# Fitting a nanobody to the helices of FlgN

A tyrosine stands out on one helical patch of FlgN, a flagellar protein from Thermosipho. Its ring sits among alanines, leucines and a valine, with charged side chains nearby. Here we follow a nanobody modelled against that surface. All structures and outcomes come from computation, not from laboratory measurement.

The target sequence: MKDLLKNQINLLKSIIESFKLAERALIEKDVQNLTRHISKVEEYSFDFERLEEELNKEINKMGYKSIKEYIEKTNDSEVAYLLATLVENLNELTIVMSNFKNLVDFENKYFEFIKSLFSNSSTTSTYTKKGYGVNQKSLIDKVY

The starting nanobody: EVQLVESGGGLVQAGGSLRLSCVASGIDIESSFMAWYRQPPGNERDWVATILLDFTKYADSVKGRFTVSRDNAKNTLYLQMNSLEPEDTATYYCWDFDHNIWGQGTLVTVSS

Residues are numbered sequentially along each chain, not by an antibody scheme. All three binding loops, CDR1, CDR2 and CDR3, meet the target, as do a few framework residues. Every change is made in the nanobody, and each trial is compared with the parent sequence, meaning the best design up to that point.

1. Would a variant with S31D and W95Q outcompete the starting nanobody? Ser31 in CDR1 makes backbone hydrogen bonds to target Lys68 and Tyr144, while Trp95 in CDR3 rests against target Val87 and Asn91. Yes, it is predicted to win, and it becomes the parent sequence. Asp31 keeps the bond to Lys68, despite sitting near the like charge of target Glu72, and Gln95 hydrogen-bonds to Asn91. Pairing two amides may suit this spot, though neither change is tested alone.

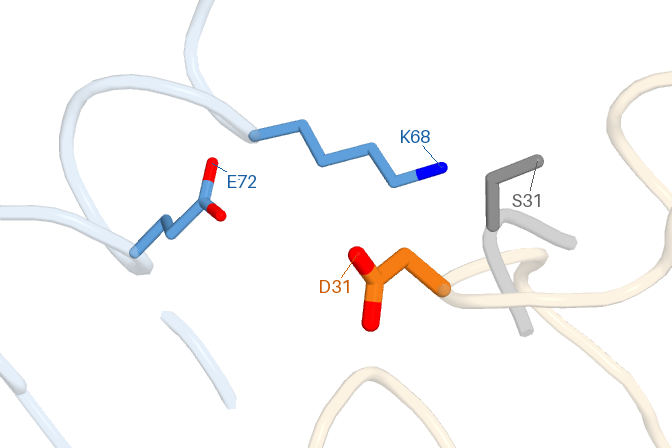
S31D beside target Lys68 and Glu72, with the old side chain in gray, the new one in orange and target residues in blue. Only one of the repeated predictions is pictured each time, with dashes for its possible hydrogen bonds; the text goes by what most predictions agree on, which may be fewer bonds.

2. Would you expect F33Y and D98T to help the nanobody engage? Phe33 in CDR1 lies against target Leu83, Ala84, Val87 and Tyr144. Asp98 in CDR3 forms a salt bridge with target Lys68 and a hydrogen bond to Tyr144. No, predicted engagement is far poorer. Tyr33 hydrogen-bonds to the Ala84 backbone but leaves Leu83, and Thr98 loses both polar links. Binder Asp31 picks up a salt bridge to Lys68, apparently too little compensation.

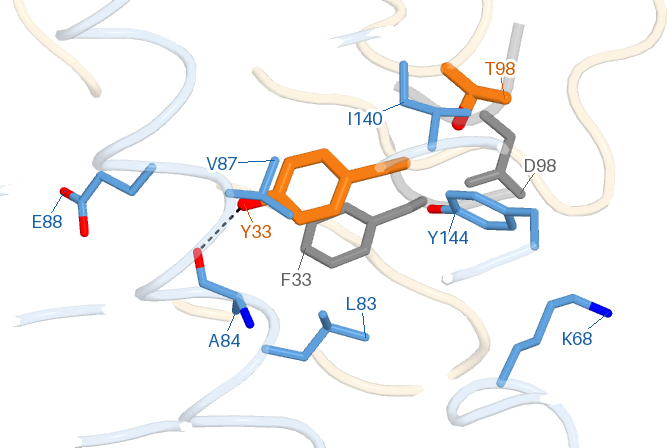
F33Y and D98T among target residues including Lys68, Leu83, Ala84, Val87 and Tyr144.

3. Does K57N gain or lose affinity? Lys57 in CDR2 lies along target Tyr81, hydrogen-bonds to Thr85 and pairs its charge with Glu88. It loses a great deal of predicted affinity. The variant cannot be placed reliably on the target, so its contacts are unknown. Asparagine, short and neutral, probably replaces neither lysine's reach nor its charge.

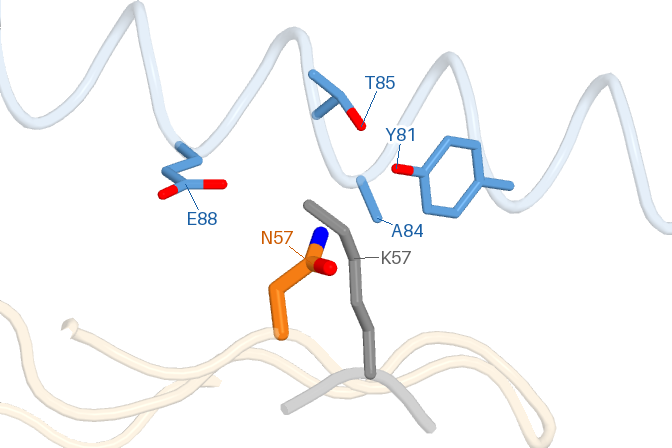
K57N with target Tyr81, Ala84, Thr85 and Glu88.

4. Does binding rise after S32T and D98E? Ser32 in CDR1 only grazes target Lys68, whereas Asp98 holds both Lys68 and Tyr144. No, computed binding falls. Thr32 remains peripheral, and Glu98 keeps the salt bridge but lets go of Tyr144. This suggests that length matters as well as charge, although the threonine may share the blame.

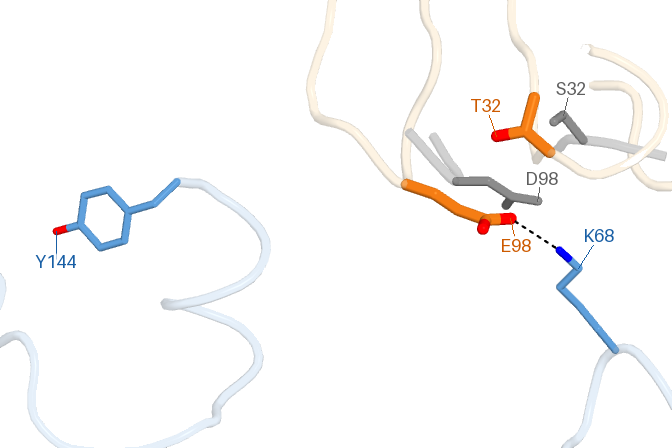
D98E and S32T near target Lys68 and Tyr144.

5. Would D98Y, which puts a ring in place of the acid bonded to target Lys68 and Tyr144, beat the parent sequence? No, it is predicted to lose by a wide margin. Tyr98 hardly reaches Lys68 and makes neither of aspartate's bonds, and binder Leu52 also slips off Lys68. Removing a negative partner from that lysine is a likely cost.

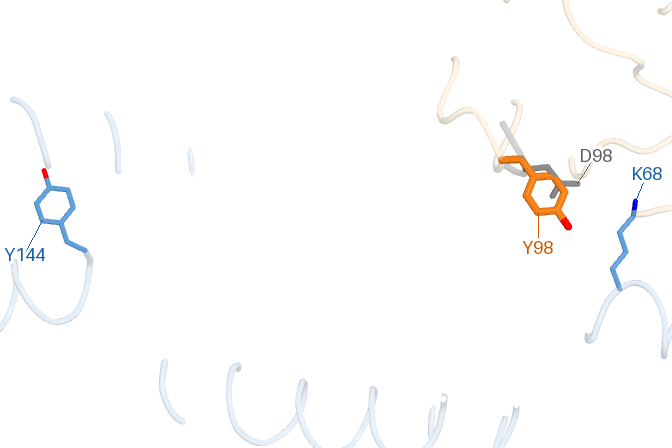
D98Y alongside target Lys68 and Tyr144.

6. Should L53I help engagement? Leu53 in CDR2 leans on target Ile71 and Glu72. No, modelled engagement seems unaffected, and leucine stays. Isoleucine touches the same residues, so this spot appears indifferent to where the side chain branches.

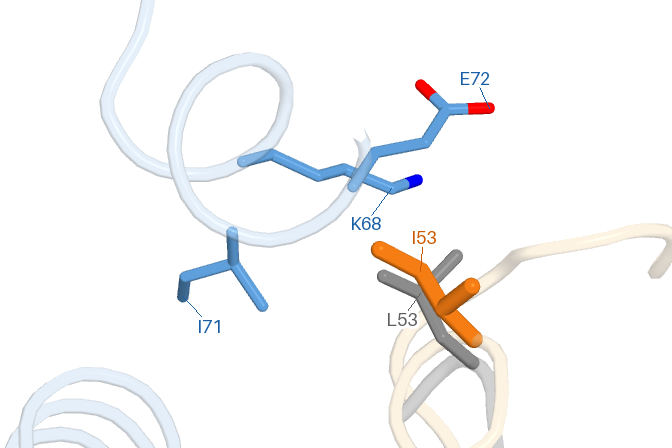
L53I with target Lys68, Ile71 and Glu72.

7. Is affinity gained or lost with F55D? Phe55 in CDR2 sets its ring against target Ala80 and Tyr81. Predicted affinity drops steeply. No dependable binding arrangement emerges, but chemistry offers a guess: a small, charged aspartate prefers water and cannot cover an alanine and an aromatic ring as phenylalanine does.

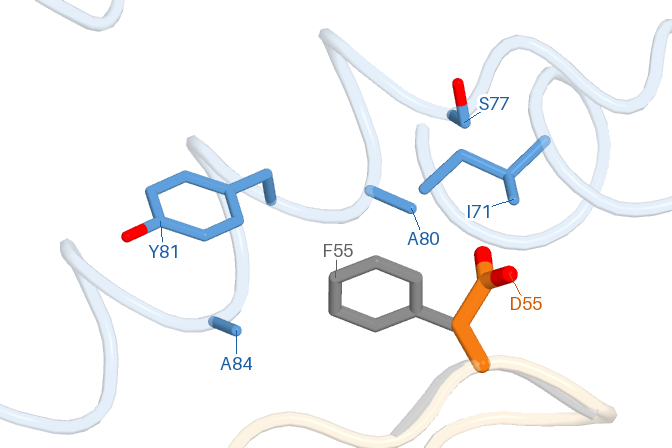
F55D, laid onto the parent's pose, with target Ile71, Ser77, Ala80, Tyr81 and Ala84.

8. Does binding rise when D98W replaces the aspartate linking target Lys68 and Tyr144? No, it falls sharply in the prediction. Trp98 lies against Lys68, but the salt bridge and the Tyr144 contacts are gone. Binder Asp31 and Leu52 also lose their hold on Lys68, with Leu52 now meeting target Ala80. Bulk seems a poor substitute for a compact, well-placed charge.

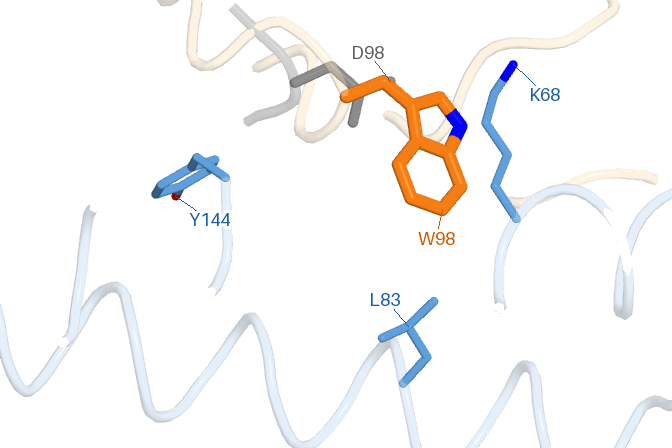
D98W near target Lys68, Leu83 and Tyr144.

9. Would F33A with K57H outcompete the parent sequence? Phe33 covers the target's nonpolar patch around Leu83 and Val87, and Lys57 spans target Tyr81, Thr85 and Glu88. No, the pair is expected to lose. Ala33 merely brushes target Lys68 and Tyr144. His57 keeps Tyr81 but trades the Glu88 salt bridge for a hydrogen bond, while binder Phe55 moves off Tyr81. Either the uncovered patch or the missing charge could be responsible.

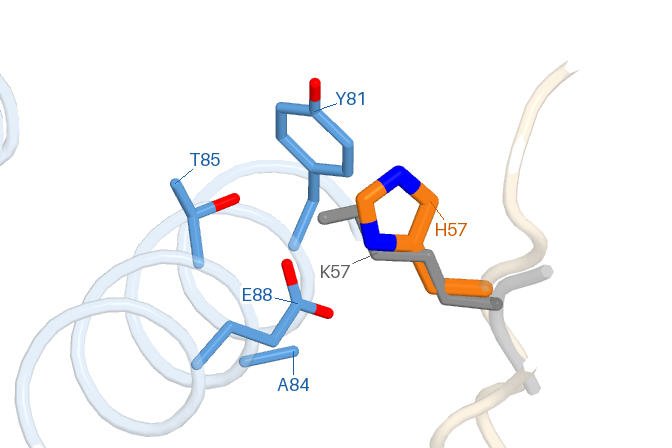
K57H beside target Tyr81, Ala84, Thr85 and Glu88.

10. Would you expect F55A to help, trimming the side chain that meets target Ala80 and Tyr81 to a methyl group? No, it is predicted to hinder engagement badly, and the nanobody's placement becomes uncertain. Since alanine brings no charge, the simplest reading of this trial and F55D together is that the ring itself is missed.

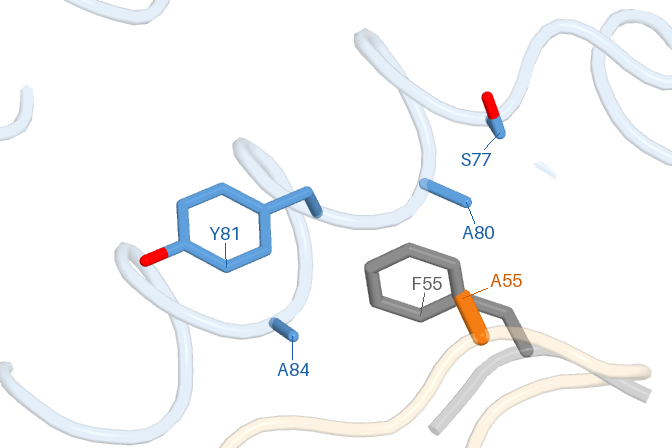
F55A with target Ser77, Ala80, Tyr81 and Ala84.

11. Do F33W and L53F together gain or lose affinity? Phe33 touches target Leu83, Ala84, Val87 and Tyr144, and Leu53 touches target Ile71 and Glu72. Neither: computed affinity is about the same, and the parent sequence stands. Trp33 keeps all but Tyr144, while Phe53 settles against target Lys68 and Glu72. Both positions seem to have room for larger hydrophobic groups, though opposing effects could be cancelling.

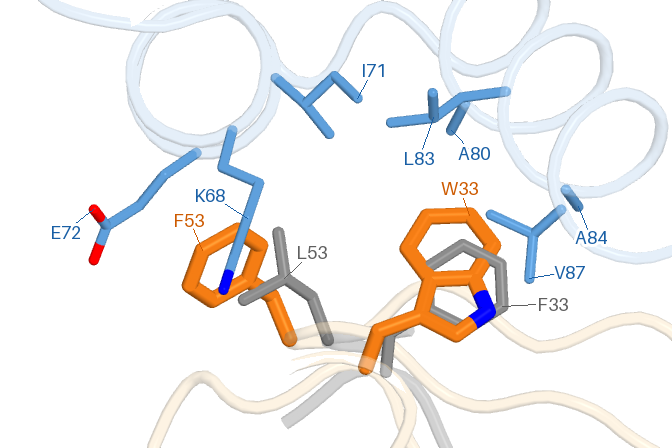
F33W and L53F among target residues including Lys68, Glu72, Leu83, Ala84 and Val87.

12. Does binding rise after F33I, which swaps the ring on target Leu83, Ala84, Val87 and Tyr144 for a branched chain? Yes, predicted binding rises, and the change is carried forward. Ile33 contacts target Lys68, Leu83 and Val87, and binder Leu52 shifts from Lys68 to target Ile71. A compact hydrophobic group may fit more comfortably while still covering the heart of the patch.

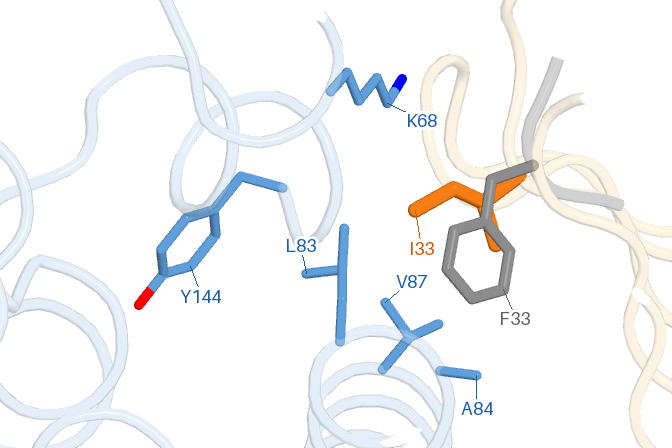
F33I with target Lys68, Leu83, Ala84, Val87 and Tyr144.

13. Would K57M beat the new parent sequence? Lys57 still rests on target Tyr81 and bonds with Thr85 and Glu88. No, the prediction has it losing. Met57 touches target Tyr81 and Ala84 but makes no polar links, the nanobody shifts, and its Phe55 leaves Tyr81. Methionine mimics lysine's greasy stem, so the charged tip is probably what is lacking.

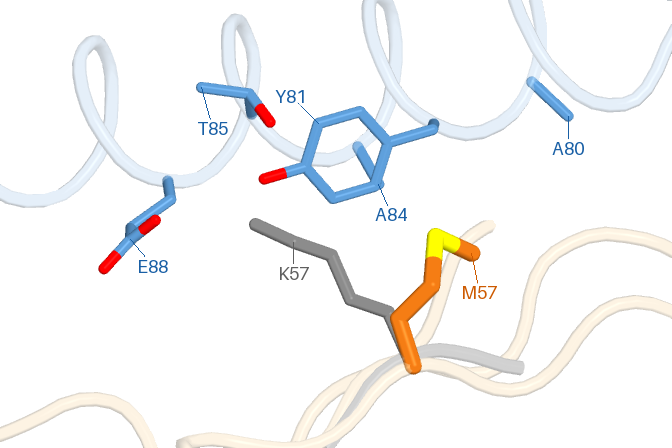
K57M near target Ala80, Tyr81, Ala84, Thr85 and Glu88.

14. Should L52I help the nanobody engage? Leu52 in CDR2 now sits against target Ile71 and Leu83. Yes, it is expected to help, and it joins the parent sequence. Ile52 touches target Leu83 and Ala84, and binder Thr50 and Lys57 also close in on Ala84. Branching nearer the backbone may let the loop nestle around this small residue.

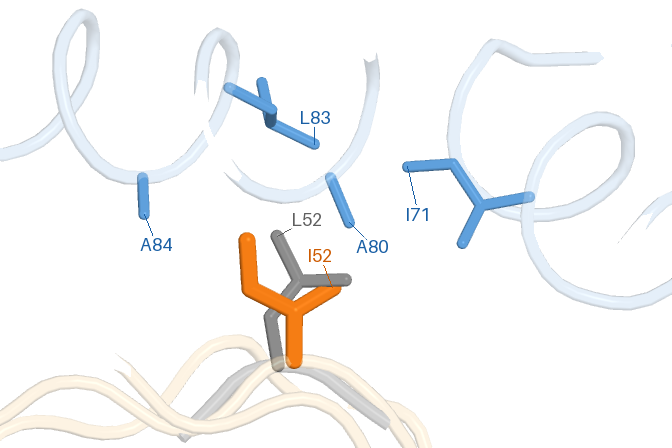
L52I beside target Ile71, Ala80, Leu83 and Ala84.

15. Is affinity gained or lost with I33E and K57F? Ile33 meets target Lys68, Leu83 and Val87, while Lys57 lies across target Tyr81 and Ala84 and pairs with Glu88. Much of the predicted affinity is lost. The nanobody moves, with Glu33 hydrogen-bonding to target Thr94 and Phe57 landing on target Val87, Glu88 and Asn91. Putting a charge on the nonpolar patch and removing the salt bridge could each disturb the fit.

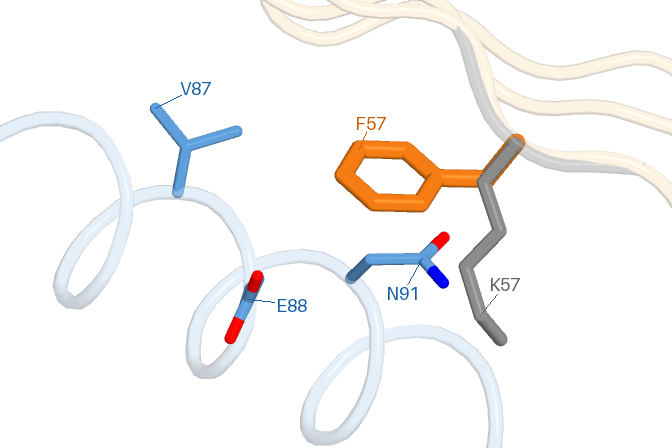
K57F with target Val87, Glu88 and Asn91, the parent nanobody laid onto the variant's pose.

16. Does binding rise after D31L? Asp31 reaches target Lys68 through a backbone hydrogen bond. No, computed binding stays roughly flat, so aspartate is retained. Leu31 makes the same bond, which plausibly explains why such different side chains fare alike. It also hints that W95Q drove the gain in trial 1, without proving it.

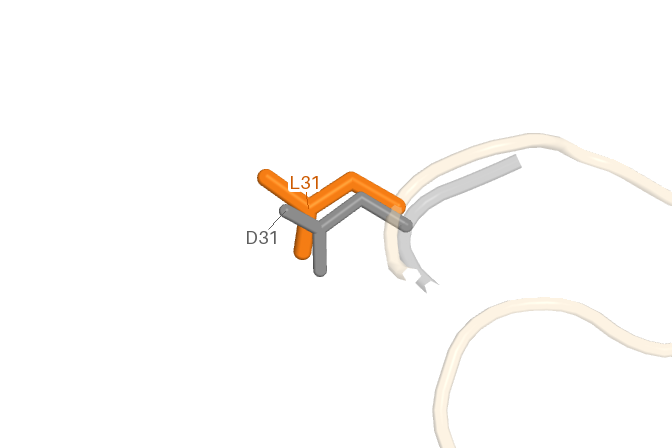
D31L, with no target residue close enough to be drawn.

17. Would I33Y, which places a phenol ring where isoleucine meets target Lys68, Leu83 and Val87, outcompete the parent sequence? No, it is predicted to lose heavily. Tyr33 touches the same residues, so the contacts do not explain the result. Size alone seems unlikely, since tryptophan is tolerated in trial 11. The cost may lie in bringing a hydroxyl into nonpolar surroundings.

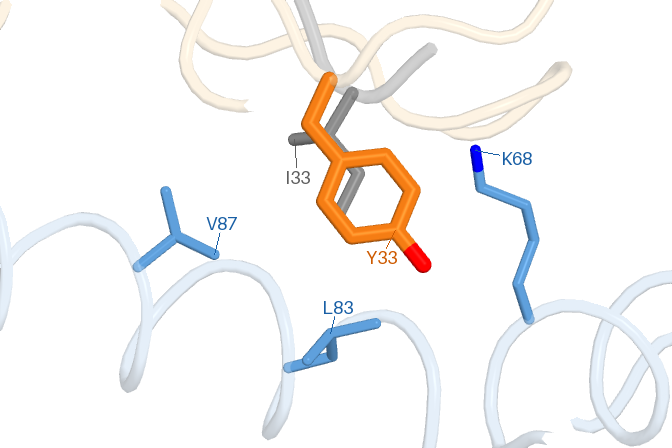
I33Y alongside target Lys68, Leu83 and Val87.

18. Would you expect L53M to help, given that Leu53 rests on target Ile71 and Glu72? No, predicted engagement is about the same, and leucine remains. Met53 keeps both neighbours and adds target Lys68 without evident benefit, as might be expected of a position that accepts many hydrophobic shapes.

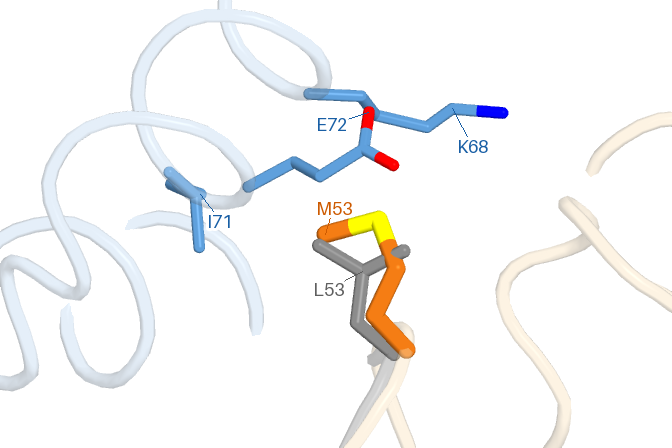
L53M near target Lys68, Ile71 and Glu72.

The best design overall comes from trial 14 and carries S31D, F33I, L52I and W95Q. It is predicted to bind far better than the starting nanobody, and its interface is modelled with confidence.

Its sequence: EVQLVESGGGLVQAGGSLRLSCVASGIDIEDSIMAWYRQPPGNERDWVATIILDFTKYADSVKGRFTVSRDNAKNTLYLQMNSLEPEDTATYYCQDFDHNIWGQGTLVTVSS

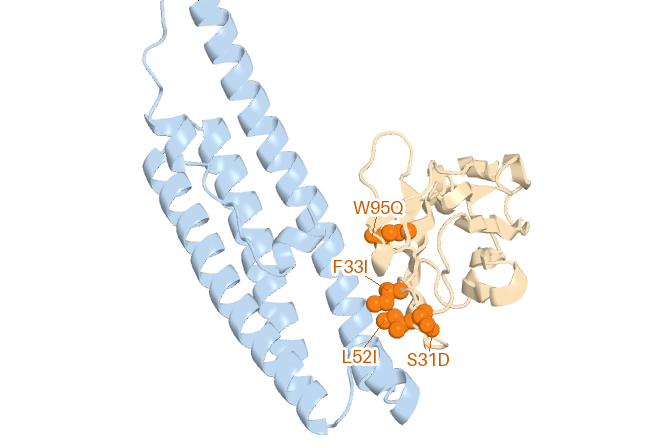
The whole final complex, with the target in pale blue, the nanobody in pale orange and the side chains that differ from the start as orange spheres.

So what does FlgN want from a binder? The predictions favor a hydrophobic centre flanked by salt bridges. Isoleucines at binder positions 33 and 52 cover target Leu83, Ala84 and Val87 between them, and the ring of binder Phe55 covers target Ala80 and Tyr81. On one side, a long, positive Lys57 pairs with target Glu88. On the other, a short, negative Asp98 pairs with target Lys68. Binder Gln95 offers target Asn91 a hydrogen bond, though its benefit is not isolated. The nanobody's Tyr37, Trp47 and Phe97 also make contact but are never varied.

Positions 31 and 53 look forgiving: the first binds through its backbone, and the second takes every hydrophobic residue tried. Elsewhere, the predictions argue against removing the ring at 55, giving up the charge at 57 or 98, and placing tyrosine at 33, where very small or charged side chains are probably unwelcome too.